The starting design is an antibody Fv modelled against a DUF1657 domain-containing protein, where it lies across two helical stretches.

Target: MTVQSDLKKALASAQSALGSYSTFAESTQDQSAKQMFQQMAQDMQRHIDQLNSRLSYIEKNNPLNQQ

Starting design: VH: QVQLVQSGAEVKKPGSSVKVSCKASGGSFIDDIISWVRQAPGQGLEWMGWILPYTGTANYAQKFQGRVIITADESSNTAYMELNSLKSEDTAVYYCAKLSNKIIDGDSSTTVWALDIWGQGTMVTVSS VL: DIVLTQTPLSLPVSLGDQASISCRSSQSLLNSNGNTFFHWYLQKPGQSPKLLIYKVSNRLSGVPDRFSGSGSGTDFTLKISRVEAEDLGVYFCSQNRQPLRTTFGAGTKLELK

Computed backbone of the complex, before any changes:
């Protein structure tokens, strides 16, 4: 239970960071900074994929003794 | 599965504001992203913005920047969209939808980013 | 923003026909990690849109196998092998190349001749 809660919080934080970088990429006029924020958003996407994979594994294996 | 239930239809005068609610039930709201999409009569879909209820972080389409406020109340599992300074061209059906980072349709080791669950829509009519 | 151009905007059919709907993106939708966040929705008369196909070609559970999605990069197609009355409505393509920012095509109305 604690692990699942920590993973959900991490997922929400990663989604918030992804949202911020995507917003900055949209609003920034400097092309090198725009490319930087786009790359940072892609990096956050990879983190989100890892977190989702772990959460899905835990949910399918629903062990009551998760640590 | 999660359901999104929206508030009822509204008739508004130009210059006023409307606040539409979207209540989630049957699942966790905290790690979802709620998007708002509108559809004028006989027209297509227009994305307005999103909110991450856990952090309160919201973002808006440029067209609506300055007129729309999207909020959430985590304790009631409800998101809100407020549109100010209404004009007749704001007459539309307003939808909330869940922007899913995964689909419960198999292994979800990868993110999808699709609007998989939609509210029933709220008709907002702006007329003098 | 990325613009999606759907063709045709209106597609009159007879029941049993094959139907094909095209969606073209102003930019490639292929992400660096190999994902293509491109989706199809169906909106039946008087209803909310419903997700039909996600990530180009994946049918959501309960969607009949007469629906198929294909494409890559900038060009995408939805095909219906044998149109049934329940398939009538407006089809929208969408993209989330920037994951939280959605754009839609203008829609294709599938209707009886």
């Amino acid at each position: 239970m604690t692990v699942q809660s920590d993973l959900k919080k991490a997922l929400a934080s990663a989604q918030s960071a992804l949202g911020s970088y995507s917003t900055f990429a949209e609003s920034t006029q400097d092309q090198s900074a725009k490319q930087m924020f786009q790359q940072m958003a892609q990096d956050m996407q990879r983190h989100i994929d890892q977190l989702n994979s772990r959460l899905s594994y835990i949910e399918k294996n629903n062990p009551l003794n998760q640590q | 599965q999660v359901q999104l239930v929206q508030s009822g239809a509204e008739v508004k005068k130009p210059g006023s504001s409307v606040k539409v609610s979207c209540k989630a039930s049957g699942g966790s709201f905290i790690d979802d992203i709620i998007s708002w999409v509108r559809q004028a009569p006989g027209q297509g879909l227009e994305w307005m913005g999103w909110i991450l209820p856990y952090t309160g972080t919201a973002n808006y389409a440029q067209k609506f920047q300055g007129r729309v406020i999207i909020t959430a109340d985590e304790s009631s599992n409800t998101a809100y969209m407020e549109l100010n300074s209404l004009k007749s061209e704001d007459t539309a059906v307003y939808y909330c939808a869940k922007l899913s980072n995964k689909i419960i349709d198999g292994d979800s080791s990868t993110t999808v980013w699709a609007l998989d669950i939609w509210g029933q829509g709220t008709m907002v009519t702006v007329s003098s | 923003d990325i613009v999606l151009t759907q063709t045709p905007l209106s597609l009159p059919v007879s029941l049993g026909d094959q139907a094909s709907i095209s969606c073209r993106s102003s930019q490639s939708l292929l992400n660096s990690n190999g994902n293509t966040f491109f989706h199809w929705y169906l909106q039946k008369p008087g209803q909310s849109p419903k997700l039909l196909i996600y990530k180009v070609s994946n049918r959501l559970s309960g969607v009949p196998d007469r629906f198929s999605g294909s494409g890559s990069g900038t060009d995408f197609t939805l095909k219906i092998s044998r149109v049934e009355a329940e398939d009538l409505g407006v089809y929208f393509c969408s993209q989330n190349r920037q994951p939280l920012r959605t754009t839609f095509g203008a829609g294709t109305k599938l209707e009886l001749k």

Binder residues carry H: or L: for the heavy or light chain, and target residues have no prefix. Numbering is sequential along each chain. All structures and outcomes here come from computational predictions of the interface, not from measurement.

CDR-H1 and CDR-H2 follow the first stretch from K9 to T23, and CDR-L3 rests on L18. CDR-H3 spans both stretches, with H:W113 packed against Q15, L18, Q45 and I48.

## Variant 1

What do H:L52->W and H:Y54->V in CDR-H2 do alongside H:S109->A in CDR-H3?

Result: They are expected to hurt. H:L52 covers A12 and S16, H:Y54 covers K9 and A12, and H:S109 only grazes the target. The variant cannot be placed reliably, so crowding by tryptophan and lost reach with valine are only possibilities.

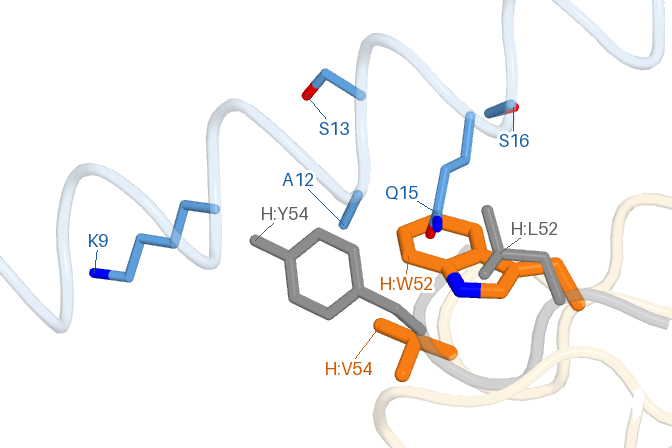
H:L52->W and H:Y54->V near K9, A12 and S16, with old side chains gray, new ones orange and target residues blue. The close-ups each come from a single predicted structure, whose polar contacts are dashed; the text counts only contacts that most of the models share.

## Variant 2

How does H:S108->G in CDR-H3 fare with L:L100->D in CDR-L3?

Result: The pair is expected to hurt. H:S108 hydrogen-bonds to S56 and L:L100 packs against L18, but the variant's pose is uncertain. A carboxylate is probably a poor neighbor for the nonpolar L18.

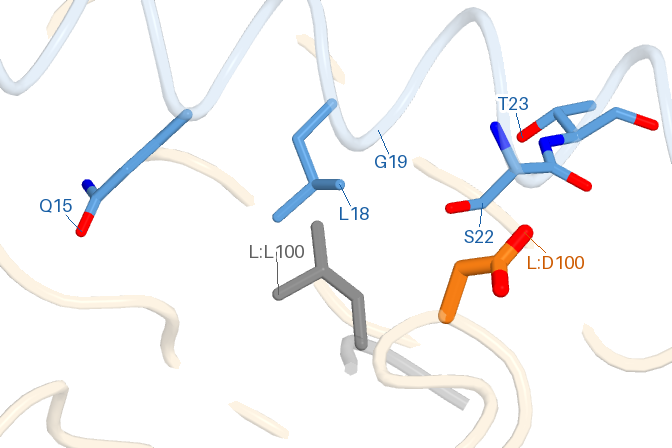
L:L100->D near Q15 and L18, with the variant laid onto the earlier design's pose.

## Variant 3

What about H:L52->I alone in CDR-H2?

Result: This is expected to help greatly, and it becomes the running best. Isoleucine keeps A12 and S16 and adds Q15. H:T55 gains contacts with A12 and S16, and H:S28 with K8, although H:N59 and H:S108 lose hydrogen bonds. Branching closer to the backbone may let the loop settle better on the helix.

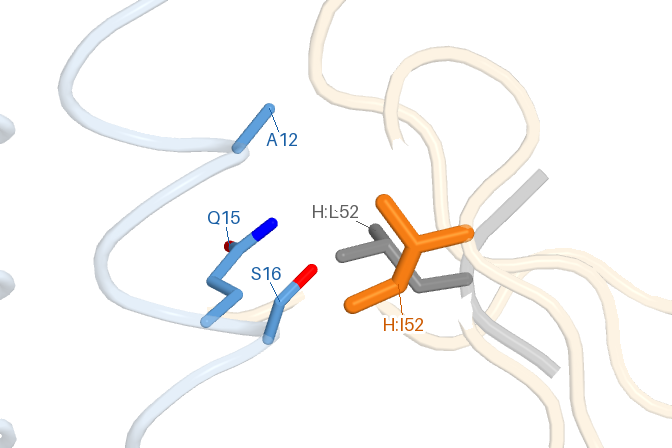
H:L52->I beside A12, Q15 and S16.

## Variant 4

What follows from H:I52->L with L:S32->V in CDR-L1 and L:R101->G in CDR-L3?

Result: The combination is expected to hurt badly. Leucine lacks isoleucine's contact with A12, valine trades a hydrogen bond to Q42 for packing, and glycine drops a faint touch on E26. Undoing the previous substitution could account for much of the loss.

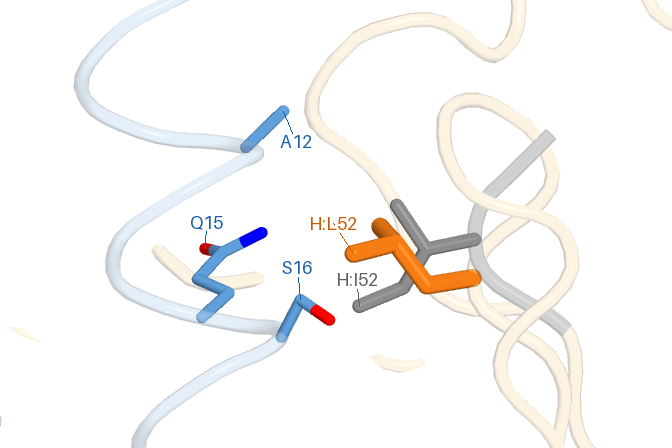
H:I52->L beside A12, Q15 and S16.

## Variant 5

How do H:S28->Q in CDR-H1, H:W113->N in CDR-H3 and L:Q98->T in CDR-L3 perform?

Result: Expect them to hurt severely. In the running best, H:S28 touches K8, L:Q98 hydrogen-bonds to S22 and E26, and H:W113 bridges the helices. No dependable pose emerges for the variant. Asparagine cannot match the broad indole ring, making it a likely but unproven cause.

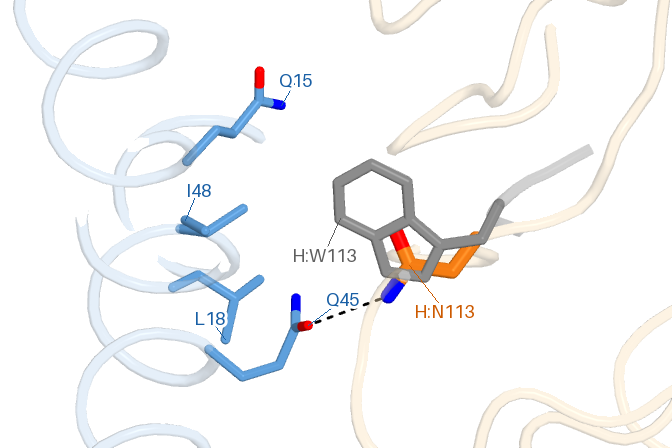
H:W113->N among Q15, L18, Q45 and I48.

## Variant 6

What if H:S28->Q comes with H:Y54->Q and, in CDR-L1, L:N33->K?

Result: This set is expected to hurt greatly. H:Q28 loses K8, and H:Q54 keeps A12 but loses K9. H:I30 also leaves both lysines. The new contact of L:K33 with R46 brings like charges together and may offer little in return.

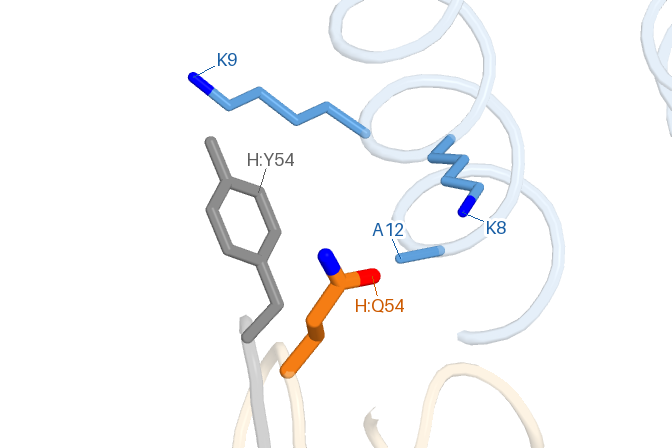
H:Y54->Q near K8, K9 and A12.

## Variant 7

What do H:Y54->F and H:N59->R, both in CDR-H2, change?

Result: They are expected to make little difference, so the running best stays. Phenylalanine covers K9 and A12 as tyrosine does, suggesting the hydroxyl is dispensable. Where asparagine only brushes T23, arginine packs against S20, T23 and F24 and hydrogen-bonds to S20, with no net gain for the pair.

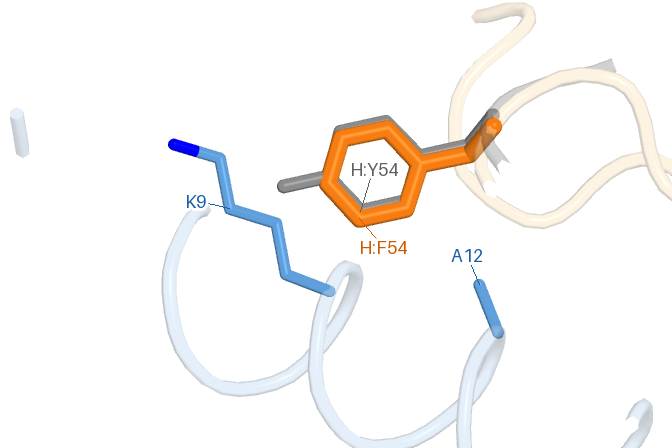
H:Y54->F against K9 and A12.

## Variant 8

What happens with H:I30->Q alone in CDR-H1?

Result: The substitution is expected to hurt substantially. Isoleucine packs against K8 and K9, whereas glutamine holds no lasting contact, and neighboring contacts with K8 and L11 vanish too. Lysine has a long hydrocarbon stem, which probably suits a nonpolar partner better than an amide.

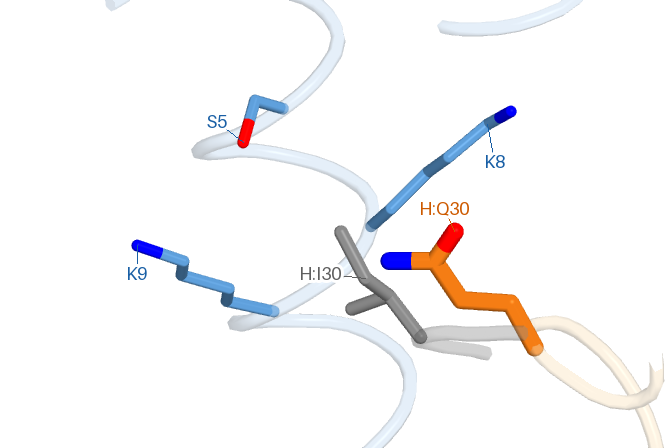
H:I30->Q near S5, K8 and K9.

## Variant 9

How does H:I52->S compare?

Result: It is expected to be about neutral and is not kept. Serine replaces packing on A12, Q15 and S16 with a hydrogen bond to S16. H:N59 regains its bond to T23, while L:Q98 loses E26. The position apparently does not require hydrophobic bulk, so leucine's weaker showing may reflect its shape.

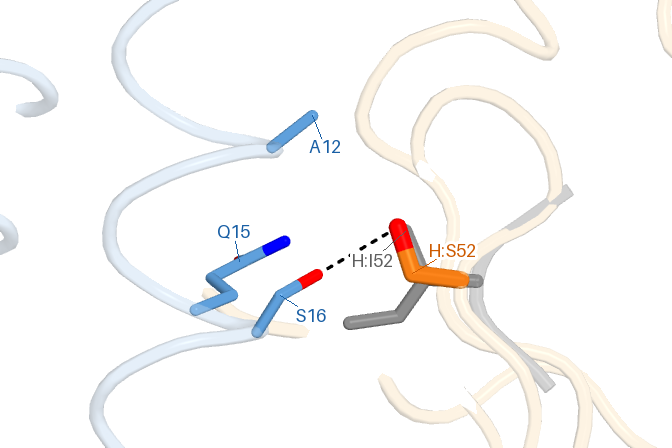
H:I52->S beside A12, Q15 and S16.

## Variant 10

What comes of H:D31->L in CDR-H1 with L:Q98->G?

Result: Together they are expected to hurt. Leucine keeps K8 and adds A12, but gives up L11 and a backbone hydrogen bond to Q15. Glycine bonds to S22 through its backbone but loses E26. H:I30 also slips off K8 and K9, so several losses could contribute.

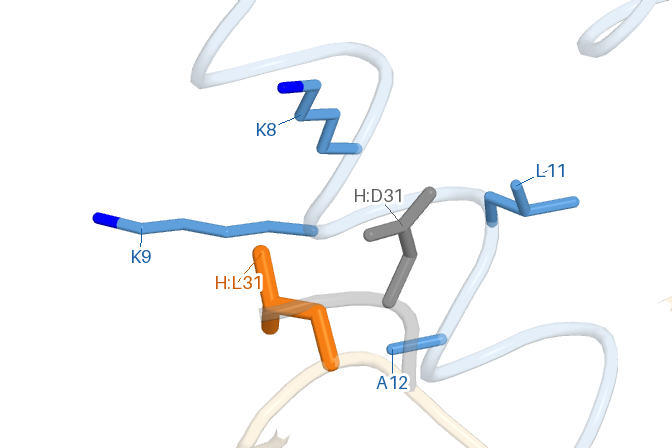
H:D31->L near K8, K9, L11 and A12.

## Variant 11

What about H:I33->L in CDR-H1 with H:Y54->L?

Result: These are expected to hurt considerably. H:L33 still meets Q15 and H:L54 still meets K9 and A12, so their own contacts do not explain it. The cost may lie nearby, where H:S28 and H:I30 lose their packing even as H:D31 gains a salt bridge to K8.

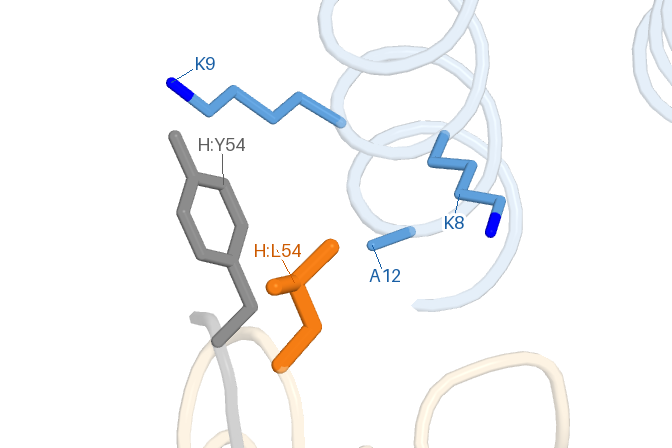
H:Y54->L near K8, K9 and A12.

## Variant 12

How does H:I30->Y fare with L:P99->L in CDR-L3?

Result: The pair is expected to hurt heavily. The original residues pack on K8 and K9 and on L18, respectively, and the variant's placement is unresolved. Tyrosine may be too bulky here, or removing proline may loosen CDR-L3.

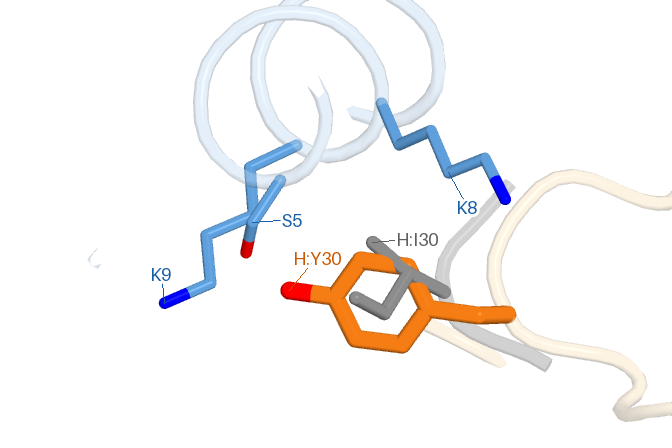
H:I30->Y near S5, K8 and K9.

## Variant 13

What do H:T57->N in CDR-H2 and H:S100->A in CDR-H3 bring?

Result: They are expected to help, and both enter the running best. Threonine packs on S16, while asparagine hydrogen-bonds to S16, including its backbone, and to S20. An amide can both donate and accept, which suits these serines. H:100 has no stable target contact in either form, so asparagine is the likelier contributor, though it is not tested alone.

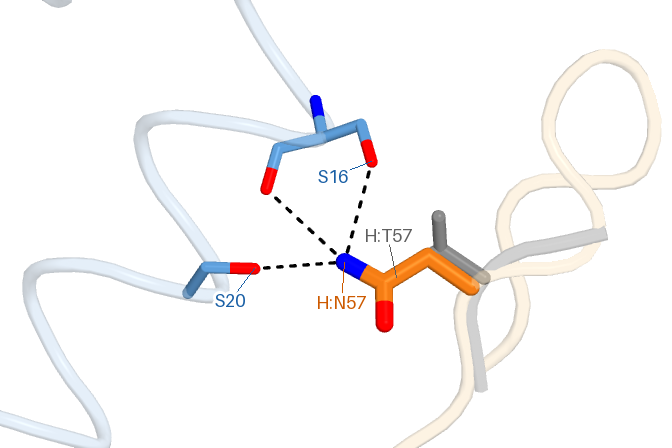
H:T57->N beside S16 and S20.

## Variant 14

What does H:I30->P do on its own?

Result: It is expected to hurt sharply. Packing on K8 and K9 shrinks to a glancing touch on K8 and A12, and new hydrogen bonds elsewhere do not compensate. Proline is nonpolar, but it may lack the reach or distort the loop.

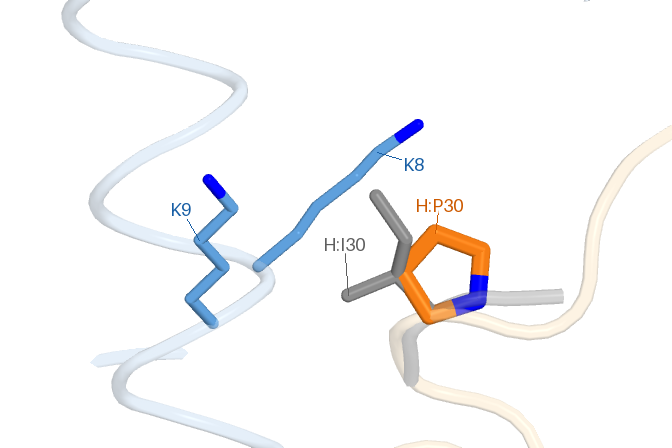
H:I30->P near K8 and K9.

## Variant 15

How do H:F29->I in CDR-H1 and H:K102->Y in CDR-H3 work together?

Result: This pairing is expected to hurt. Lysine packs on N52 and hydrogen-bonds to S56, while tyrosine spreads over N52, L55, S56 and E59 and bonds to E59. However, H:I30 loses K8 and K9. H:29 has no persistent target contact either way, so its substitution may act by reshaping CDR-H1.

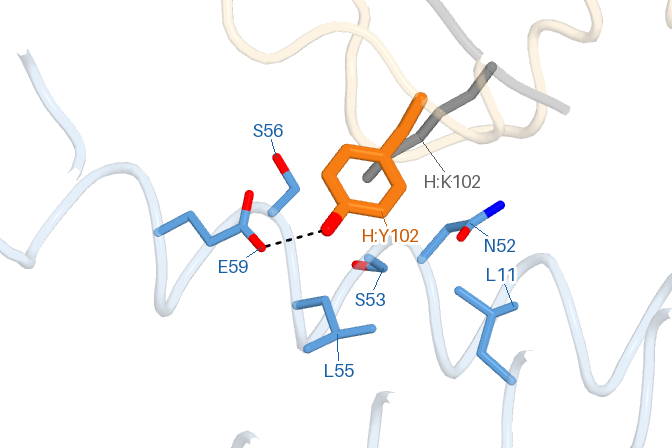
H:K102->Y near N52, L55, S56 and E59.

## Variant 16

What if H:K102->Y is instead joined by H:D31->Y and, in CDR-H3, H:S108->N?

Result: The trio is expected to help and becomes the running best. H:Y102 makes the same broad contacts, and H:N108 only skims S56 and K60. H:I30 again leaves the lysines, but H:Y31 now covers K8, K9 and A12, giving up aspartate's contacts with L11 and Q15. That takeover may explain the difference from variant 15, although no substitution is isolated.

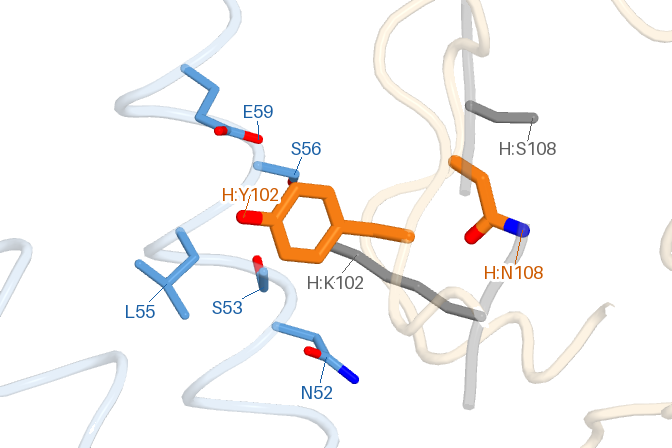
H:K102->Y and H:S108->N near N52, L55, S56 and E59.

## The final design

Variant 16 is the best overall, with a confidently modelled interface and a large predicted improvement over the start. It carries H:D31->Y, H:L52->I, H:T57->N, H:S100->A, H:K102->Y and H:S108->N.

Final design: VH: QVQLVQSGAEVKKPGSSVKVSCKASGGSFIYDIISWVRQAPGQGLEWMGWIIPYTGNANYAQKFQGRVIITADESSNTAYMELNSLKSEDTAVYYCAKLANYIIDGDNSTTVWALDIWGQGTMVTVSS VL: DIVLTQTPLSLPVSLGDQASISCRSSQSLLNSNGNTFFHWYLQKPGQSPKLLIYKVSNRLSGVPDRFSGSGSGTDFTLKISRVEAEDLGVYFCSQNRQPLRTTFGAGTKLELK

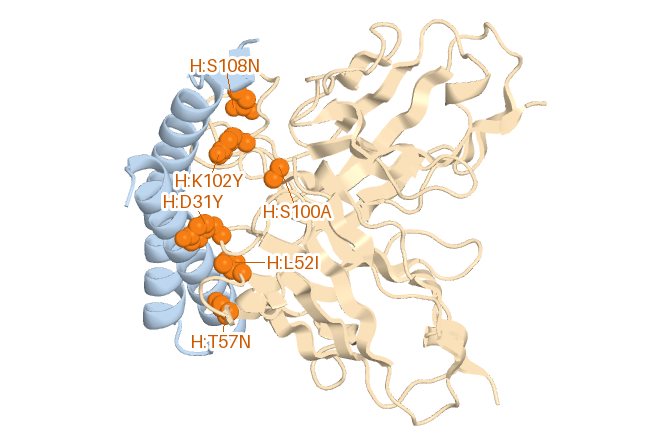
The whole final complex, with the target pale blue, the binder pale orange and side chains that differ from the start as orange spheres.

## What does this target want from a binder?

The predictions favor nonpolar or aromatic cover on K8, K9 and A12, supplied by H:I30 or H:Y31 together with a ring at H:54. Around Q15, S16 and S20, they favor isoleucine over leucine at H:52, with serine comparable to isoleucine when tested. Hydrogen-bonding side chains such as H:T55 and H:N57 suit the two target serines.

Between the helices, the best model retains H:W113 on L18 and Q45, with L:P99 and L:L100 packed nearby. On the second helix, H:T111 bonds to D49 and N52, and H:Y102 lies across the surface from N52 to E59, though this tyrosine brings a gain only in combination with H:Y31 and H:N108.

The clearest substitutions to avoid are glutamine and proline at H:30. Replacing H:F29, H:W113, L:P99 or L:L100, or losing the ring at H:54, also looks risky, though that evidence comes only from combined substitutions. Extra contacts elsewhere are not predicted to make up for leaving K8 and K9 poorly covered.